# Mutating a nanobody against cold shock-like protein CspB

The target was cold shock-like protein CspB: MSNKMTGLVKWFDAGKGFGFISPADGSKDVFVHFSAIQGNDYKTLDEGQNVEFSIEQGQKGPSAVNVVAL

The starting nanobody (VHH) was: DVQLVESGGGLVQAGGSLRLSCAASGFTISDYYVYWGRQAPGKGREWVSGIFPRTDSTAYASSVKGRFTISRDNAKNTLYLQMNNLKPEDTALYYCARDKDDDFGSEEDDYWGQGTQVTVSS

A model of the two together, with the target as the first chain:
């Protein structure tokens, strides 16, 4: 079951297209790729931005999915 | 040319330890998500542990958490897996890999090493 979580963007490198989110519940930081960001044309995140997301266990470990800027 | 060469595998008694190495060439190991996986005979590939670019953030499969430790030596451009308290079910071909295009997507498109065999006897 997917669970929606909230957190703050710890950092995001727009040039490389990835970063990390610090979950609000204090769990470990989670990787986010720009392709997981929901939205229109420009998929970036700002340090400290509030986001909603889920964590998916993939073939290469956990990552944030369905990331929505709040 | 991206290359990954694993070493350090072997035959070990249950409860023992091994340290695997993965020498990387053709890229800077700290710039990419790099990880260890394993494949036991007749089974699919299983992700074991990964270390994220630019940070020391690490992740582990539940089956190895507390027993295995991933690390990276940027000066030697080398990834390590310290495996402690080994069990017969840890027997597998262990390989290291690099995420291809920072998409954190399917592992089948990633760069892979040839693997190093770990056999744990009871």
């Amino acid at each position: 079951m997917s669970n929606k979580m909230t957190g703050l963007v710890k950092w995001f490198d727009a040039g490389k297209g990835f970063g990390f989110i610090s979950p609000a519940d204090g769990s470990k930081d989670v990787f986010v790729h720009f392709s997981a960001i929901q939205g229109n044309d420009y998929k970036t995140l700002d340090e400290g931005q509030n986001v909603e997301f889920s964590i998916e266990q993939g073939q290469k470990g956990p990552s944030a999915v369905n990331v929505v800027a709040l | 040319d991206v290359q990954l060469v694993e070493s350090g595998g072997g035959l070990v008694q249950a409860g023992g330890s091994l340290r695997l190495s993965c020498a990387a060439s053709g890229f800077t190991i700290s710039d990419y998500y790099v990880y260890w996986g394993r494949q036991a005979p007749g089974k699919g590939r299983e992700w074991v542990s990964g270390i994220f670019p630019r940070t020391d953030s690490t992740a582990y499969a539940s089956s190895v958490k507390g027993r295995f430790t991933i690390s990276r030596d940027n000066a030697k451009n080398t990834l390590y897996l310290q495996m402690n308290n080994l069990k017969p079910e840890d027997t597998a071909l262990y390989y290291c890999a690099r995420d291809k295009d920072d998409d954190f997507g399917s592992e089948e498109d990633d760069y892979w090493g040839q693997g190093t065999q770990v056999t744990v006897s009871s």

The site on CspB combined an aromatic surface (Trp11, Phe18, Phe20, Phe31, His33) with the stretch from Gln59 to Ser63, bordered by the charged Asp13, Lys16 and Lys28. The nanobody's CDR2 lay over the aromatics, while its Tyr33, Tyr35, Trp47 and CDR3 surrounded target Lys60. Residues are numbered sequentially along each chain, without an antibody scheme. All structures and binding outcomes here were computed, not measured.

1. Pro53Tyr + Phe104Leu lowered predicted affinity, so the starting nanobody remained the working design. Pro53 in CDR2 had rested on target Phe18, and Phe104 in CDR3 on target Phe31, Lys60 and Ser63. The candidate could not be placed reliably, and neither mutation could be blamed individually.

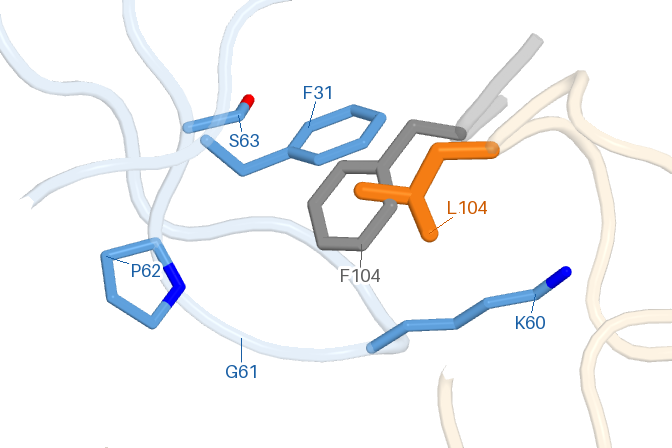
Phe104Leu beside target Phe31 and Lys60 to Ser63, with the old side chain gray, the new one orange and target residues blue. Dashes in these pictures mark polar contacts in a single prediction; the text goes by what most predictions agree on, which may be fewer bonds.

2. Arg54Ile left the modelled interaction about as strong and was not kept. This CDR2 arginine had packed on target Trp11 and formed a salt bridge with Asp13, whereas isoleucine lay against target Phe18. The new hydrophobic contact may have offset those losses.

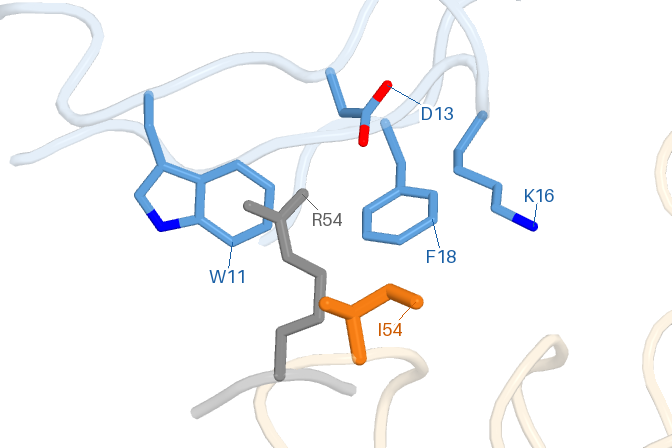
Arg54Ile with target Trp11, Asp13, Lys16 and Phe18.

3. Phe52Leu came out behind in the prediction. The CDR2 phenylalanine had contacted target Phe20 and Phe31, and with leucine no dependable binding mode emerged. A flat ring probably fitted these aromatics better than a branched chain.

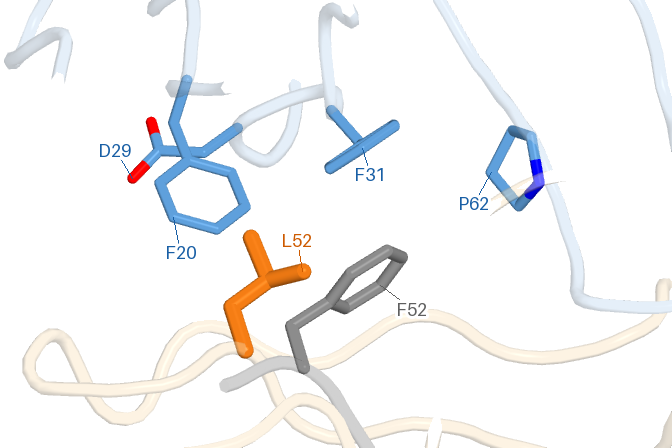
Phe52Leu with target Phe20, Asp29, Phe31 and Pro62.

4. Phe104Gln + Glu107Gly was expected to be a weaker binder. CDR3 gave up the ring that met target Phe31, Lys60 and Ser63, along with the side chain lying against target Gln59. Lost packing or glycine's flexibility could have been responsible, but the complex was too uncertain to tell.

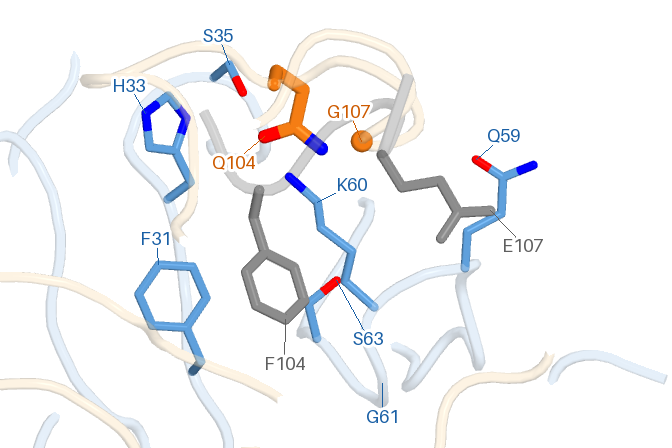
Phe104Gln + Glu107Gly laid onto the earlier design's pose, near target Phe31, Gln59, Lys60 and Ser63.

5. With Arg54Val + Phe104Thr, the modelled interaction got weaker. Arginine's pairing with target Asp13 and phenylalanine's packing on target Phe31 were no longer available, and no convincing pose was found. Since position 54 had tolerated isoleucine, suspicion fell on the missing ring, although that mutation was not tested alone.

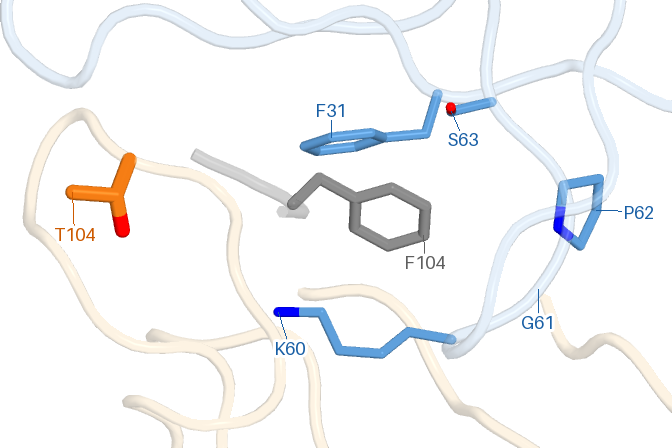
Phe104Thr laid onto the earlier design's pose, near target Phe31 and Lys60 to Ser63.

6. Phe104Trp + Glu107Ile increased predicted affinity and became the working design. Trp104 retained the old packing, reached target His33, and hydrogen-bonded to target Ser63 and, through its own backbone, Lys60. Ile107 lost a backbone hydrogen bond to target Gln59 but packed on both Gln59 and Lys60, while binder Asp110 stopped packing on that lysine. Indole offers a broader face and an NH donor, and isoleucine suits the aliphatic stems of polar side chains, so either could have helped.

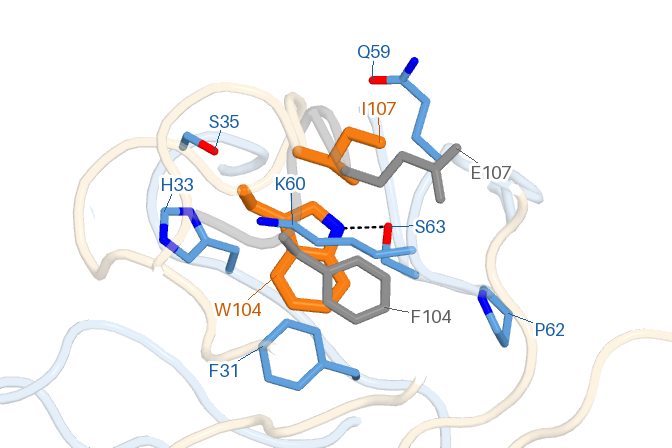
Phe104Trp + Glu107Ile with target Phe31, His33, Gln59, Lys60 and Ser63.

7. Phe52Tyr came out about level in the prediction and was set aside. Tyrosine preserved the contacts with target Phe20 and Phe31 and added a hydrogen bond to the backbone of Pro62. That bond perhaps only repaid the cost of taking the hydroxyl out of water.

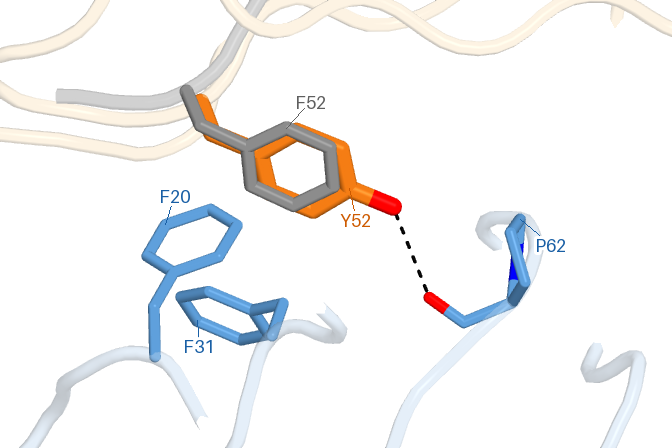
Phe52Tyr with target Phe20, Phe31 and Pro62.

8. Tyr33Thr decreased predicted affinity sharply. The CDR1 tyrosine had both lain against target Lys60 and hydrogen-bonded to its backbone. Threonine was presumably too short for either job, and the candidate had no trustworthy placement.

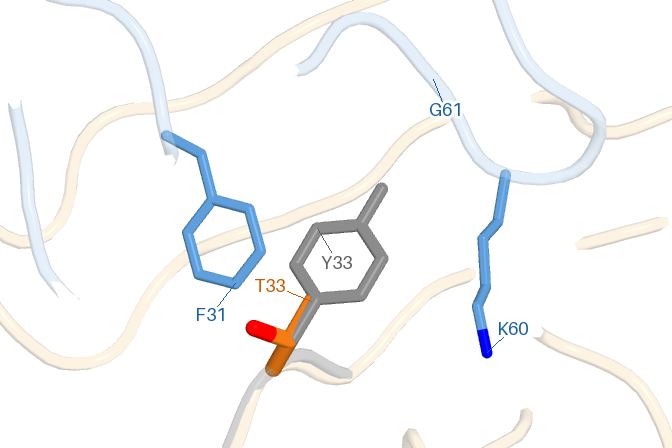
Tyr33Thr laid onto the earlier design's pose, near target Phe31, Lys60 and Gly61.

9. Phe52Ile + Trp104Phe weakened the modelled interaction. Ile52 still touched target Phe20 and Phe31, and Phe104 kept tryptophan's packing partners but lost the hydrogen bond to target Ser63. This candidate could not separate the cost of that bond from the changed shape at 52.

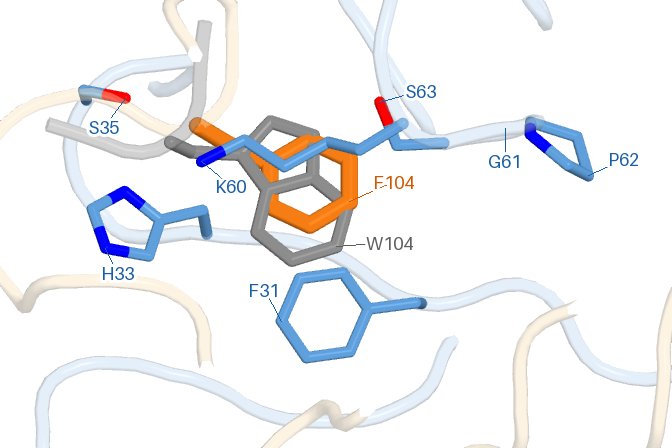
Trp104Phe with target Phe31, His33, Lys60 and Ser63.

10. Phe52Ile alone also fell behind in the prediction. Its partners were still target Phe20 and Phe31, so the contacts did not explain the decline. Together with leucine's result, it suggested that hydrophobicity could not replace aromatic shape here.

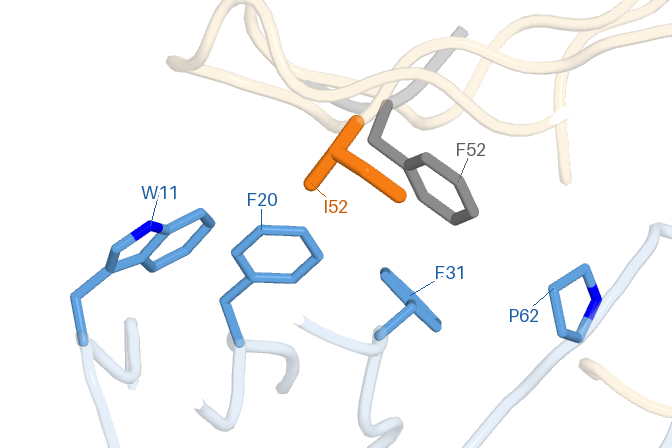
Phe52Ile with target Trp11, Phe20, Phe31 and Pro62.

11. For Pro53Ile + Arg54Phe, predicted affinity decreased. The two positions still met target Phe18 and Trp11 respectively, but the backbone of binder Asp101 lost its hydrogen bond to target His33. Removing proline's constraint may have altered how the nanobody sat, though neither mutation was isolated.

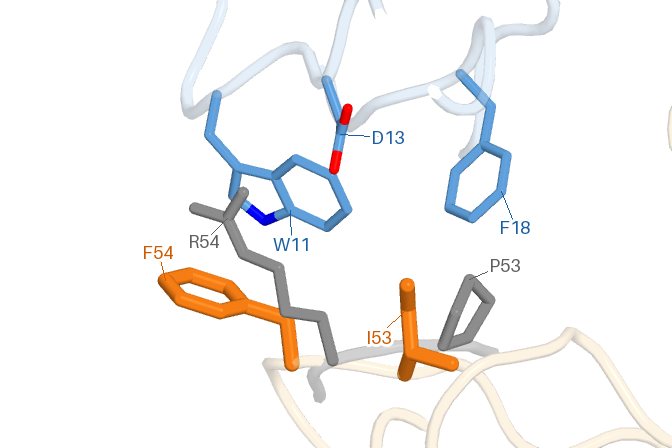
Pro53Ile + Arg54Phe with target Trp11, Asp13 and Phe18.

12. Asp31Glu + Asp101Ser was expected to be a stronger binder, and both mutations were carried forward. In CDR1, the longer Glu31 turned a packing contact with target Lys16 into a salt bridge. Binder Tyr32 also settled against that lysine, although binder Arg54 now brought a like charge near it. In CDR3, Ser101 maintained the backbone hydrogen bond to target His33. The new Lys16 contacts were a plausible explanation, but so was removing a charge at 101.

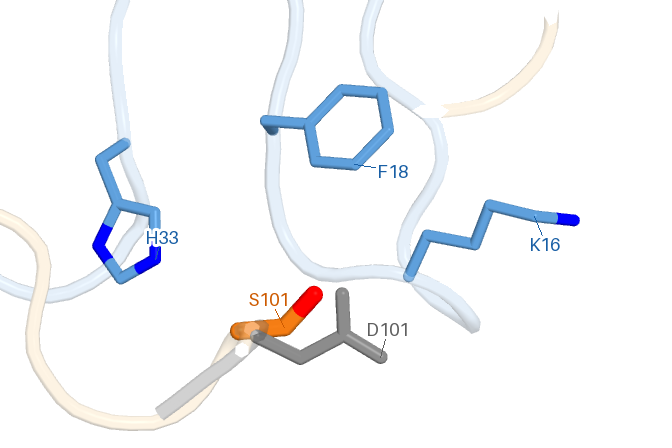
Asp101Ser with target Lys16, Phe18 and His33.

13. Trp104Tyr + Gly105Ala trailed the new working design in the prediction. Tyrosine kept the same packing partners but, like phenylalanine, lacked the hydrogen bond to target Ser63. Ala105 only grazed target Gln59, as glycine had. This pointed to a role for the indole NH, without excluding a backbone cost from alanine.

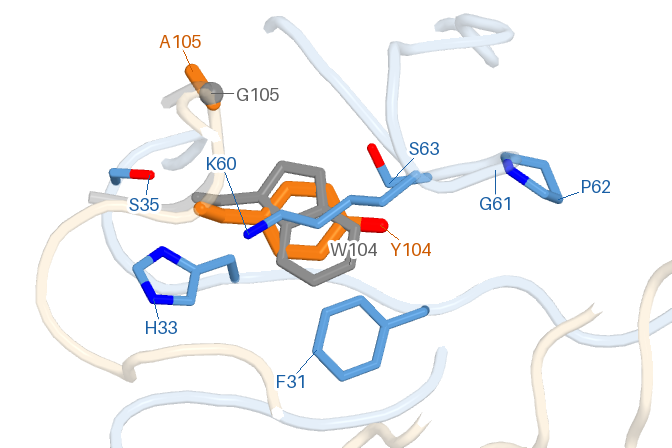
Trp104Tyr + Gly105Ala with target Phe31, His33, Lys60 and Ser63.

14. Asp102Trp + Gly105His gave a weaker modelled interaction. Both CDR3 positions had been marginal contacts; now Trp102 lay on target Phe18, Phe31 and His33, His105 hydrogen-bonded to target Glu56, and their neighbours gained bonds to target Gln59 through Gly61. Meanwhile binder Tyr32, Pro53 and Arg54 lost packing on target Lys16, Phe31 and Asp13 respectively. The bulkier CDR3 may have gained its contacts at the other loops' expense.

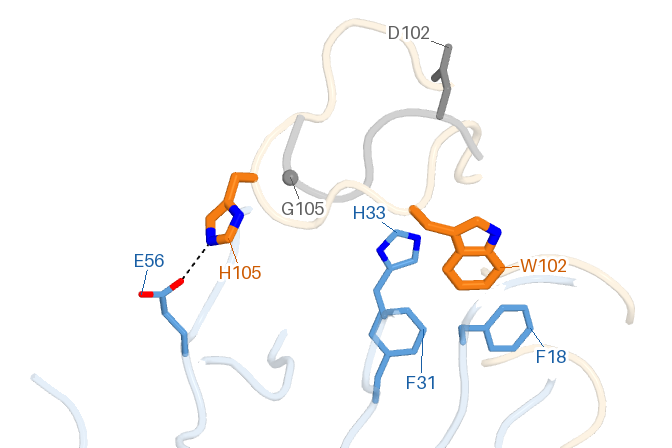
Asp102Trp + Gly105His with target Phe18, Phe31, His33 and Glu56, the old binder laid onto the new pose.

15. Gly105Ser made no appreciable difference to predicted affinity and was not adopted. Like glycine, serine merely brushed target Gln59, apparently leaving its hydroxyl little to do.

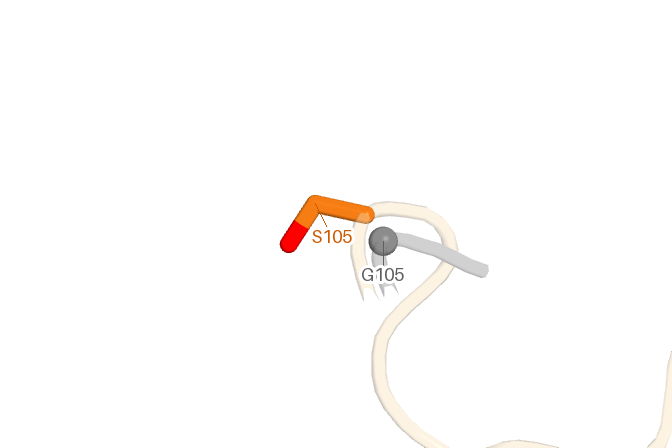
Gly105Ser, with no target residue close enough to be drawn.

16. Phe52Thr was expected to be a much weaker binder. Phenylalanine had spanned target Phe20, Phe31 and Pro62, but threonine reached only Phe20. Binder Pro53 also came away from target Phe31, and contacts around target Lys16 rearranged. A small polar residue probably left the aromatic patch poorly covered.

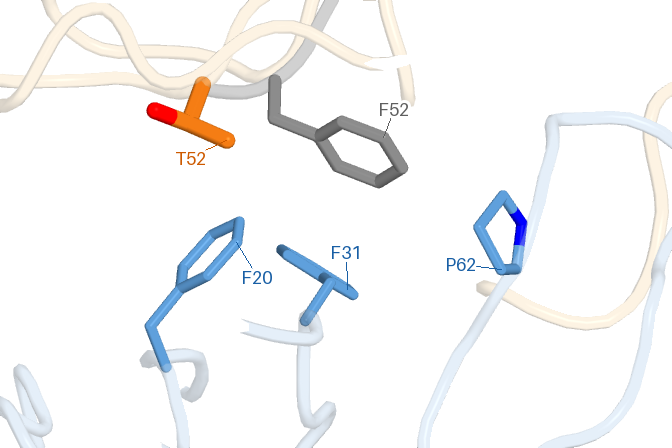
Phe52Thr with target Phe20, Phe31 and Pro62.

17. Asp99Met came out ahead in the prediction and was kept. This CDR3 position exchanged a salt bridge with target Lys60 for packing on target Phe18 and Phe31, a natural setting for flexible, nonpolar methionine. Binder Arg54 lost its packing on target Asp13. Target Lys60 still paired with binder Asp110 and gained a hydrogen bond from the backbone of binder Asp103, which may have made the old bridge dispensable.

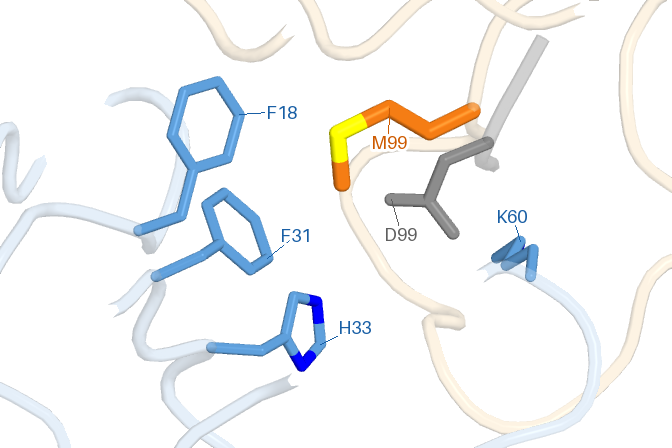
Asp99Met with target Phe18, Phe31, His33 and Lys60.

The best design overall carried Asp31Glu + Asp99Met + Asp101Ser + Phe104Trp + Glu107Ile: DVQLVESGGGLVQAGGSLRLSCAASGFTISEYYVYWGRQAPGKGREWVSGIFPRTDSTAYASSVKGRFTISRDNAKNTLYLQMNNLKPEDTALYYCARMKSDDWGSIEDDYWGQGTQVTVSS

Its predicted affinity was far higher than that of the starting nanobody, with moderate confidence in the modelled interface.

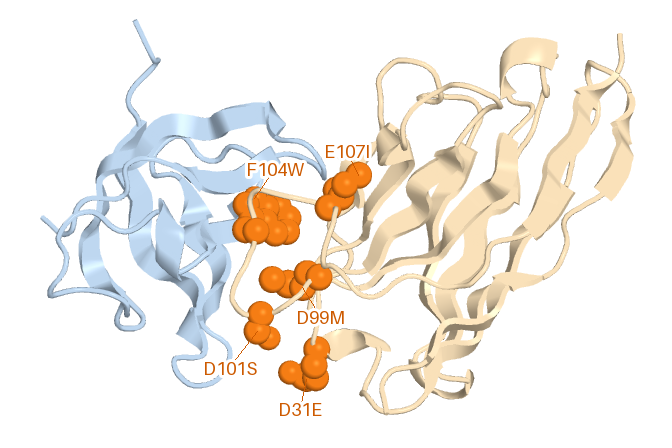
The final complex, with CspB pale blue, the nanobody pale orange and side chains that differ from the start as orange spheres.

Against CspB, the predictions favored covering the aromatic surface while gripping the Lys60 loop. On the binder, that meant phenylalanine or tyrosine at 52 and nonpolar methionine at 99 for the aromatics, tyrosine at 33 for target Lys60, and tryptophan at 104 reaching from target Phe31 to Ser63. Trp104 was favored together with Ile107, and Glu31 with Ser101, so their separate shares remained unknown. Individual salt bridges seemed less important: those at 54 and 99 were replaceable, and Glu31 ended up near target Asp13 without its bridge to Lys16. The predictions disfavored aliphatic or small polar residues at 52, shortening 33 to threonine, and the combinations that shrank 104, replaced Pro53 or added bulk at 102 and 105.